A binder at this site had to reconcile two kinds of chemistry. The target, an AraC-type arabinose-binding/dimerisation domain-containing protein from Burkholderiales, presented strands rich in leucine and valine, interspersed with polar side chains and bordered by histidine-rich loops. Burying nonpolar surface is generally favorable, but polar groups covered along with it need partners to replace the water they lose.

The target sequence was: MALPHAQPLDIINVGPLGPDLARAVSTSLIKTDRLQLLHLVLPAHHDQPPHHVDEECTIQCLEGDVEVVWPGGTRRLRPGQLLLLPGKQKHSLRARSTCAVLVTLVLHNGDAGHGGGAGARTLQGDQN

The starting nanobody (VHH) was: QVQLQESGGGLVQAGGSLRLSCAASGRTLSTYSVGWFRQAPGKEREFVAAISWYIGITYDADSVKGRFAISRDNAKNTVYLQMNSLKPEDTAVYYCAATDRLDKITRPEDYDYWGQGTQVTVSS

In silico complex, binder last:
Amino acid sequence: MALPHAQPLDIINVGPLGPDLARAVSTSLIKTDRLQLLHLVLPAHHDQPPHHVDEECTIQCLEGDVEVVWPGGTRRLRPGQLLLLPGKQKHSLRARSTCAVLVTLVLHNGDAGHGGGAGARTLQGDQN
Amino acid sequence: QVQLQESGGGLVQAGGSLRLSCAASGRTLSTYSVGWFRQAPGKEREFVAAISWYIGITYDADSVKGRFAISRDNAKNTVYLQMNSLKPEDTAVYYCAATDRLDKITRPEDYDYWGQGTQVTVSS
Repeated sequence: MALPHAQPLDIINVGPLGPDLARAVSTSLIKTDRLQLLHLVLPAHHDQPPHHVDEECTIQCLEGDVEVVWPGGTRRLRPGQLLLLPGKQKHSLRARSTCAVLVTLVLHNGDAGHGGGAGARTLQGDQN
Repeated sequence: QVQLQESGGGLVQAGGSLRLSCAASGRTLSTYSVGWFRQAPGKEREFVAAISWYIGITYDADSVKGRFAISRDNAKNTVYLQMNSLKPEDTAVYYCAATDRLDKITRPEDYDYWGQGTQVTVSS
């Protein structure tokens, strides 16, 4: 069973997990119509295929040492540092040590729960 | 709450192919990890394949590796399981399921939302 999302006004602790880091799993902390926060736990030397998401997102290192890799370069993040990826930016996360990472995602339009309508359109082309 | 419905099951001869669909209604499936499970008579529900949200990694059970492929079509709010080189041992009710977890998503208890199942029967 997945962990429940935080409710509005709940305090979410994203401080270092310390000894618990090795057994933690990646999960979603917050999911609303407009945003989602992911708490990723990546084992040392984690390597994944490049991917992208449609919307802008931020990648924040909470603990350990992570690189954000894209076709044009690499950025290393230490705890307390974050960066912004533009929408559709192909990237991968590479753990240099076991790390915890907070990803903040903008979700496509605020119409979650409504059927149909938006289709497969890109975010830039949709009318409200 | 996301509501899931499987389709595409049926009777097929050994060596054949089927494509199962998992469609969501009421809510988007595009930001959930999705898994397929199956249950044969007298057996426990077992993991088949999954695709993680955001990370995009797919997982396959050893018994289906190289024969089955999971994929996602966000435009249609649908996840597919392509089943090739089917064997009589693949006969089961197939269930799709969804979770907000992003990894280690190969057990039924990792999933919160379940479809009703679709029967796949592979004749020899």

Residues were numbered sequentially along each chain, without an antibody numbering scheme. All structures and outcomes here were computed predictions, untested by experiment.

In the starting complex, the binder's CDR2 laid W53 and Y54 against the leucine-bearing strands. Its CDR3 ran along the target's N-terminus and residues V25 to S28, while binder T31 and D100 both reached target K31. Each trial altered the running best, initially this design.

Trial 1 made the CDR1 change T31I, and the predicted effect was strongly negative. Binder T31 had hydrogen-bonded to target K31 through both backbone and side chain; with isoleucine, the model could not place the nanobody reliably. Isoleucine keeps the branched shape of threonine but is larger and has no hydroxyl, which suggested that branching alone was insufficient beside this lysine.

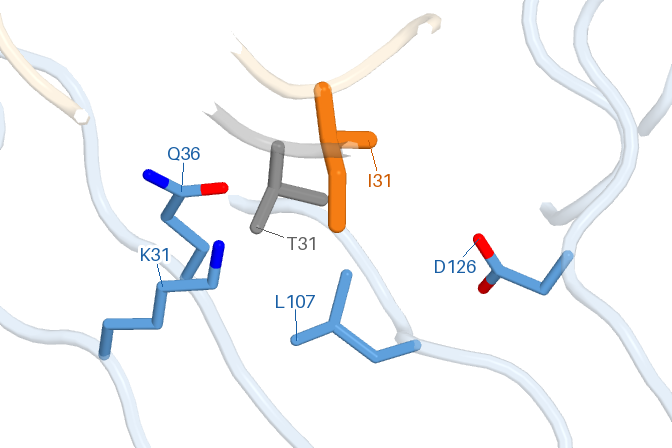
T31I near target K31, Q36 and L107, with the old side chain in gray, the new one in orange and target residues in blue. Only one of the repeated predictions is pictured each time, with dashes for its possible hydrogen bonds; the text goes by what most predictions agree on, which may be fewer bonds.

Trial 2 combined Y32H in CDR1 with D110G in CDR3 and ranked worse than the starting design. Binder Y32 had only grazed target K31, as D110 had target M1 and A2, yet the variant had no dependable pose. Such light contacts did not explain the loss, and neither change was tested alone.

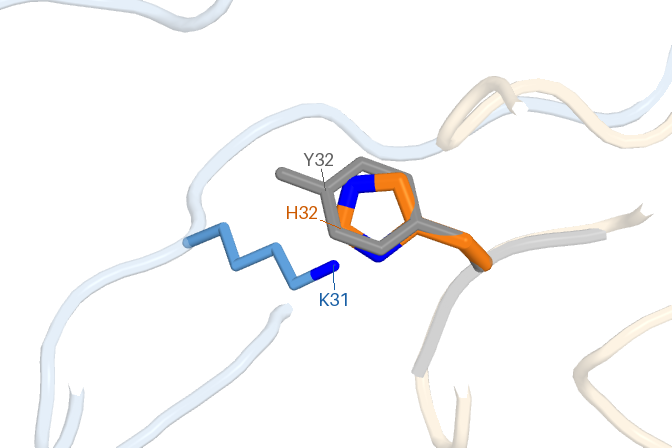
Y32H beside target K31, with the variant laid onto the earlier design's pose.

Trial 3 lengthened two acidic CDR3 side chains, through D100E and D103E, and was expected to enhance affinity. Binder E100 kept the salt bridge to target K31 and the contact with H5, while resting against L3 in place of S28. Binder E103 retained hydrogen bonds to the backbone and side chain of target S26 and added packing against V25.

The nanobody shifted, giving up main-chain hydrogen bonds between binder L102 and target S26 and between binder E109 and target M1. An extra methylene plausibly offered more reach and packing surface without sacrificing charge, although the two contributions could not be separated. Both changes were carried forward.

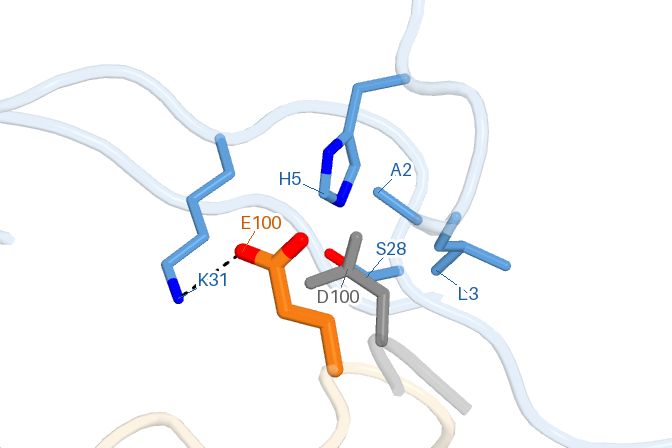
D100E among target L3, H5, S28 and K31.

With Y54N and G56S in CDR2, trial 4 was much less likely to bind, by the model. In the running best, binder Y54 lay against target L38 and L40, whereas G56 had no persistent partner. The variant could not be positioned with confidence. A small polar amide was probably a poor substitute for a ring against leucines, though replacing glycine may also have constrained the loop.

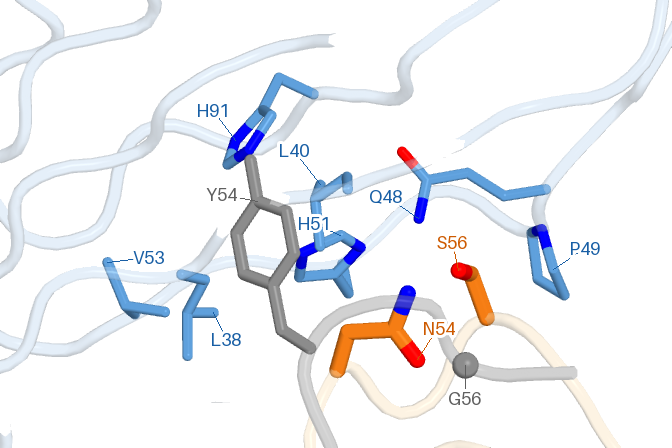
Y54N and G56S laid onto the earlier design's pose, near target L38, L40, H51 and H91.

Trial 5 paired I55L in CDR2 with E100Y in CDR3 and ranked far worse. Binder I55 had merely brushed target Q48 and P49, while E100 had formed the salt bridge to target K31. No reliable complex emerged. Removing the charge was the likelier cause, but this pair alone could not establish that.

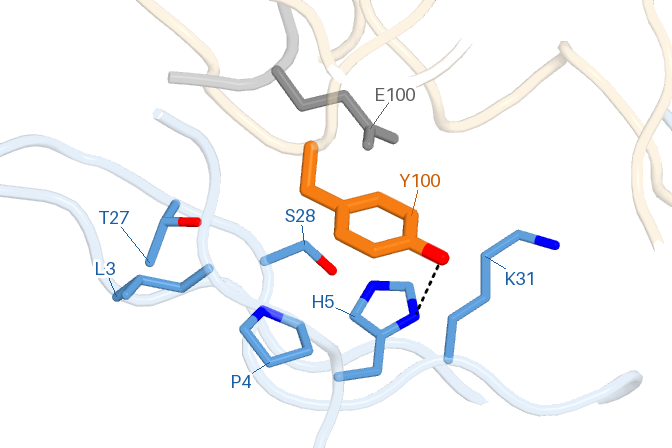
E100Y with target L3, H5, S28 and K31.

R27K in CDR1 and E100I in CDR3, the changes of trial 6, were expected to reduce affinity sharply. Both original residues had made salt bridges, binder R27 to target D33 and binder E100 to target K31, and the variant's placement was uncertain. Lysine at least preserved a positive charge, whereas isoleucine could form no ion pair, so suspicion fell more heavily on position 100.

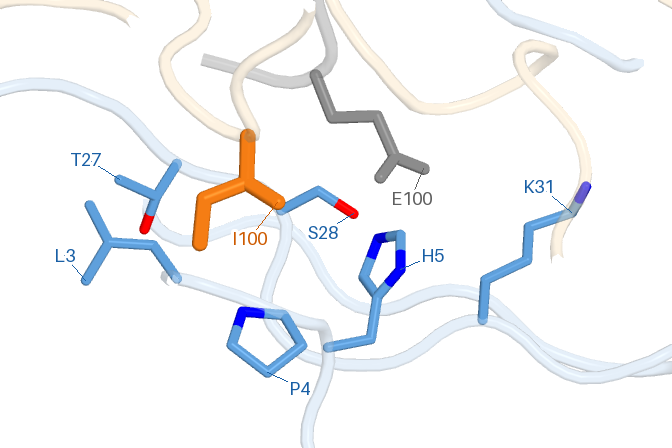
E100I with target L3, H5, S28 and K31.

Trial 7 introduced Y54I in CDR2 and L102D in CDR3, with a strongly negative predicted effect. Binder Y54 had covered target L38 and L40, and binder L102 had leaned on the same L38 as well as S26 and T27. The model found no convincing arrangement afterward. Either the missing ring or the cost of burying a carboxylate beside leucine could have spoiled this shared patch.

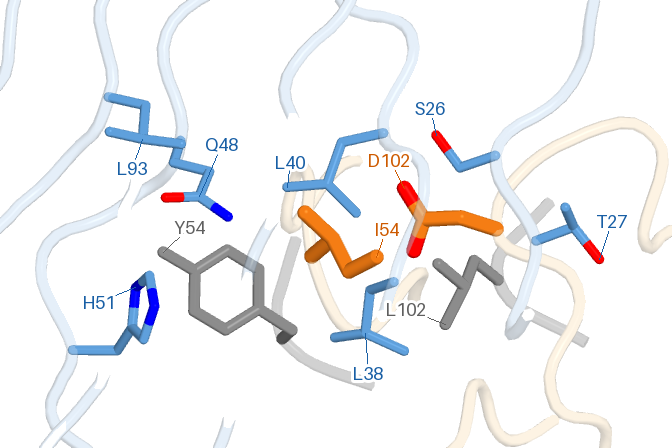
Y54I and L102D near target S26, T27, L38 and L40.

The design in trial 8, carrying G26A in CDR1 and Y54S in CDR2, was expected to be a much weaker binder. Binder G26 had made no lasting contact, while Y54 had rested on target L38 and L40. The variant lacked a trustworthy pose, plausibly because serine was too small and polar to cover those leucines. An effect of alanine on loop shape remained possible.

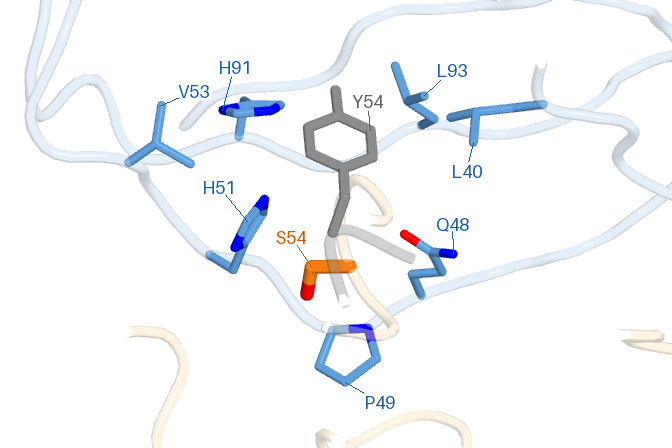
Y54S near target L40, H51, V53 and H91.

Trial 9 tested T31R alone in CDR1, and it ranked far worse. The threonine had packed against target K31 and hydrogen-bonded to it, but no well-defined interface formed with arginine. A long, positively charged side chain next to a lysine may have added crowding and repulsion to the loss of the hydroxyl.

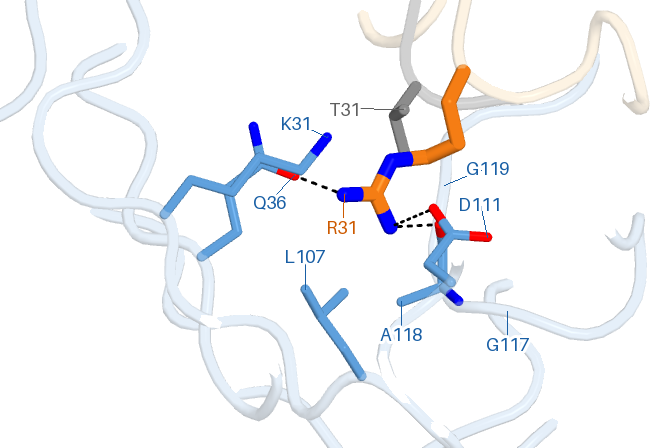
T31R near target K31, Q36, L107 and D111.

In trial 10, the CDR3 change E100Y by itself made the nanobody much less likely to bind, by the model. The glutamate's salt bridge to target K31 and its packing against L3 and H5 gave way to an unresolved pose. This change was therefore sufficient for a large loss without the I55L of trial 5. A neutral ring apparently could not stand in for the carboxylate.

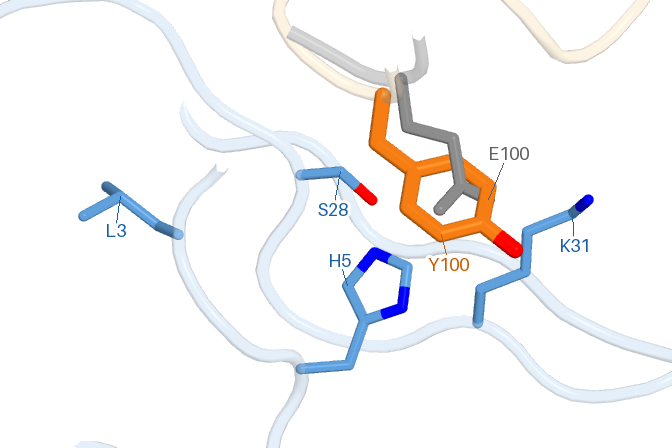
E100Y beside target L3, H5, S28 and K31.

Trial 11 placed an aromatic residue in CDR1 through T28F, and the predicted effect was positive. Neither threonine nor phenylalanine touched the target consistently. The pose shifted, and packing was lost between binder W53 and target L38 and between binder D112 and target A2. The contacts at position 28 did not explain the gain, which may have arisen indirectly through loop shape. T28F joined D100E and D103E in the running best.

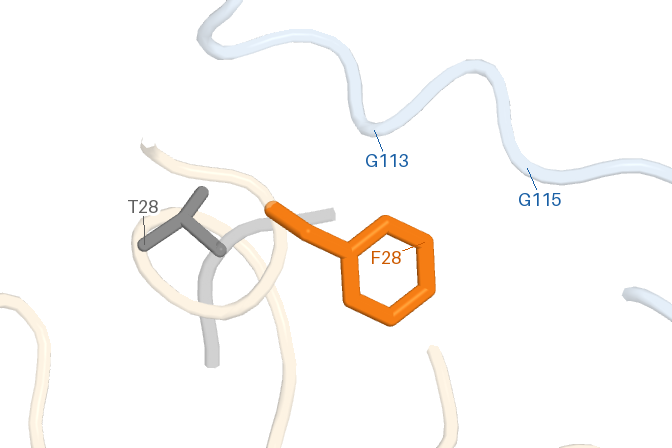
T28F with target G113 and G115.

Trial 12 changed neighboring CDR1 residues with T31E and Y32Q and was expected to reduce affinity greatly. Binder T31 had been hydrogen-bonded to target K31, which Y32 only skimmed, and the new design had no secure placement. Glutamate might in principle have paired with the lysine, but any attraction seemed insufficient to offset replacing the compact threonine and the adjacent ring.

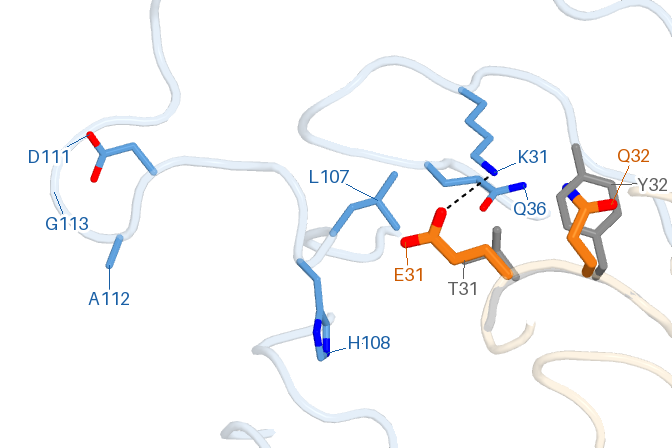
T31E and Y32Q near target K31, Q36, L107 and H108.

A far worse ranking followed T31K, the sole change in trial 13. The hydrogen bonds and packing between this CDR1 position and target K31 had no reliable counterpart in the variant. Like charges may have repelled, but since nonpolar and acidic replacements had also fared poorly, the broader inference was a preference for a small hydroxyl-bearing side chain.

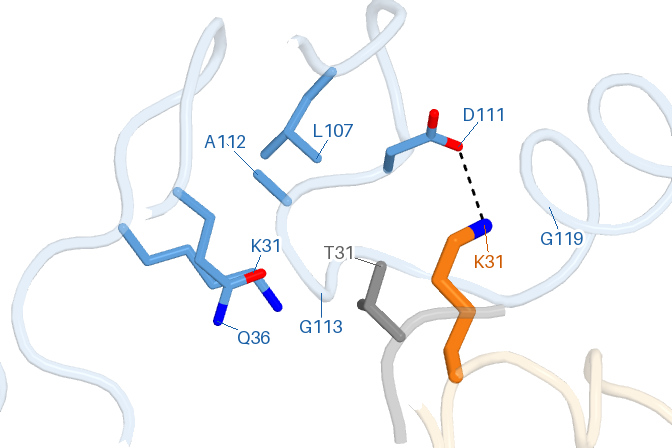
The binder's T31K change near target K31, Q36, L107 and D111.

Trial 14 repeated E100Y in CDR3, now in the presence of binder F28, and the predicted effect was again strongly negative. Binder E100 had still bridged to target K31 and lain against L3 and H5, and tyrosine again left the complex poorly defined. The apparent need for an acid had survived the shift in pose.

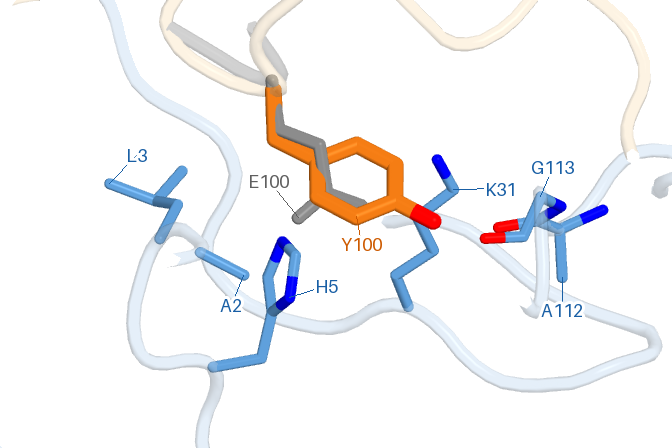
E100Y laid onto the earlier design's pose, near target A2, L3, H5 and K31.

Trial 15 made two conservative changes, Y54W in CDR2 and L102I in CDR3, giving what was expected to be a much weaker binder. In the running best, binder Y54 sat among target L38, L40, H51, V53, V103 and L105, with a hydrogen bond to H91 and a backbone hydrogen bond to H51. Binder L102 lay against target S26, T27 and L38.

The model could not settle on a pose for the variant. Tryptophan is bulkier than tyrosine and lacks its hydroxyl, and isoleucine branches closer to the backbone than leucine. Hydrophobic character thus seemed inadequate without the matching shape at one or both positions.

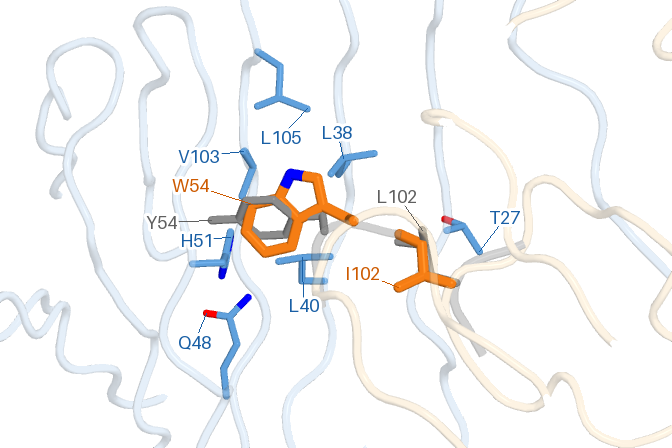
Y54W and L102I among target T27, L38, L40, H51 and L105.

Y113E, at the end of CDR3, ranked worse in trial 16. Neither side chain had a steady partner on the target, although the nanobody moved and binder D112 regained its packing against target A2. The contacts offered no clear explanation; the tyrosine may have helped support the binder's own loop.

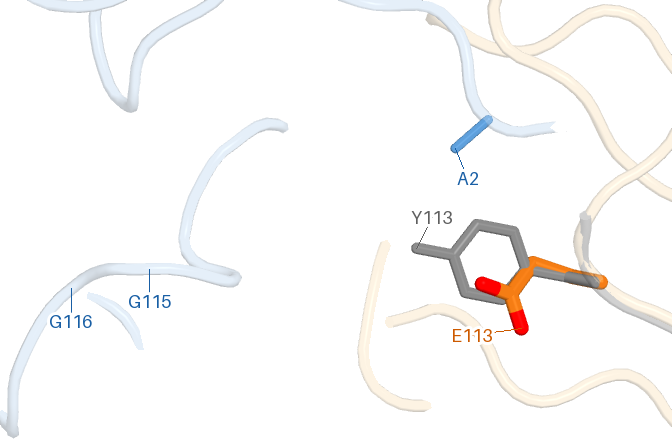
Y113E with target A2, G115 and G116.

Trial 17 combined Y54M in CDR2 with Y113L in CDR3 and was expected to reduce affinity substantially. Methionine still touched target L38 and L105 and made a backbone hydrogen bond to Q48, but lost the tyrosine's other contacts, including the bond to H91. Binder position 113 remained without a regular partner.

As the pose shifted, binder W53 gained packing against target L38 but lost its hydrogen bond to Q36. Binder L102 left target L38, and binder T31 lost its backbone bond to target K31. A flexible thioether seemed to fill the pocket only partly, although Y113L may have shared responsibility.

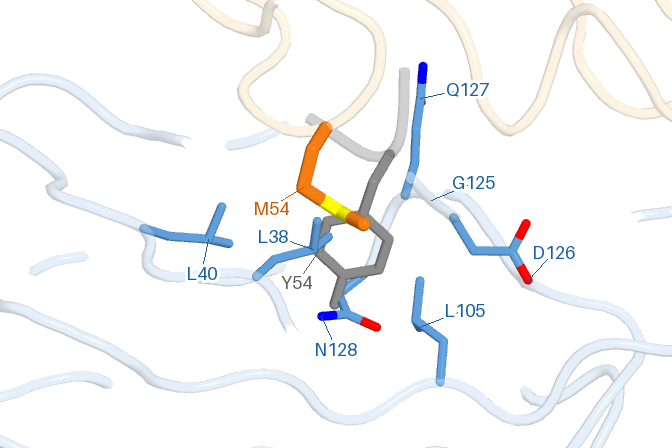
Y54M near target L38, L40 and L105.

Trial 18 made the CDR2 changes I55L and I57W, and the design was more likely to bind, by the model. Binder L55 rested on target L40 just as isoleucine had. Binder I57 had only glanced off target P49, whereas W57 lay against L42 and H46 and hydrogen-bonded to the backbone of D47.

Elsewhere, binder D112 recovered its packing against target A2, and binder Y54 lost its backbone bond to target H51. An indole offers both a broad face and a hydrogen-bond donor, a plausible match for this junction of strand and loop. The new contacts pointed to W57, but it was never tested alone. Both changes were kept.

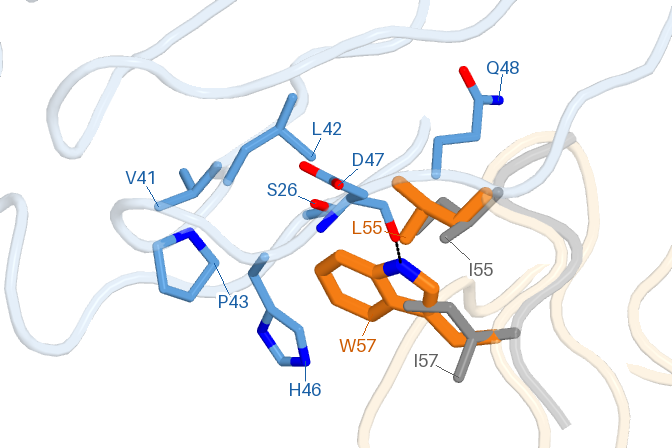
I57W and I55L near target L42, P43, H46 and D47.

The design from trial 18 was the best overall. It carried T28F, I55L, I57W, D100E and D103E, ranked far better than the start and had a confidently predicted interface.

Its sequence was: QVQLQESGGGLVQAGGSLRLSCAASGRFLSTYSVGWFRQAPGKEREFVAAISWYLGWTYDADSVKGRFAISRDNAKNTVYLQMNSLKPEDTAVYYCAATERLEKITRPEDYDYWGQGTQVTVSS

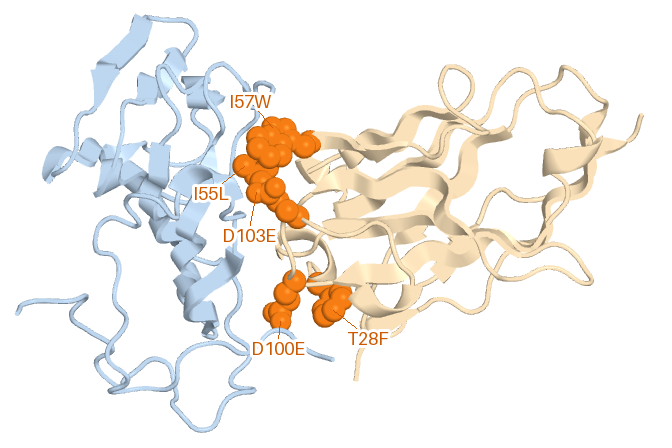
The whole final complex, with the target in pale blue, the binder in pale orange and side chains that differed from the start as orange spheres.

The predictions favored a closely fitted hydrophobic center surrounded by specific polar partners. At the center, binder Y54 occupied the pocket around target L38, L40, V103 and L105 while hydrogen-bonding to H91, with binder W53, L55 and L102 covering the same leucines. Tryptophan at binder position 57, introduced together with L55, extended this surface to target L42, H46 and D47.

Around that center, target K31 was best served by a small hydroxyl-bearing threonine at binder position 31 and an acid at 100. Glutamates at 100 and 103 were preferred as a pair to aspartates, with E103 bonding to target S26. In the final model, binder R27 also formed a salt bridge with target D54, and binder D112 held the target's N-terminal backbone. Aromatic residues at binder positions 28 and 113 were favored despite having no steady contact with the target.

The predictions argued against larger side chains at binder position 31, whatever their charge, and against removing the carboxylate at 100. They also disfavored every design that replaced binder Y54 or L102, even conservatively, although those changes were only ever tried alongside another.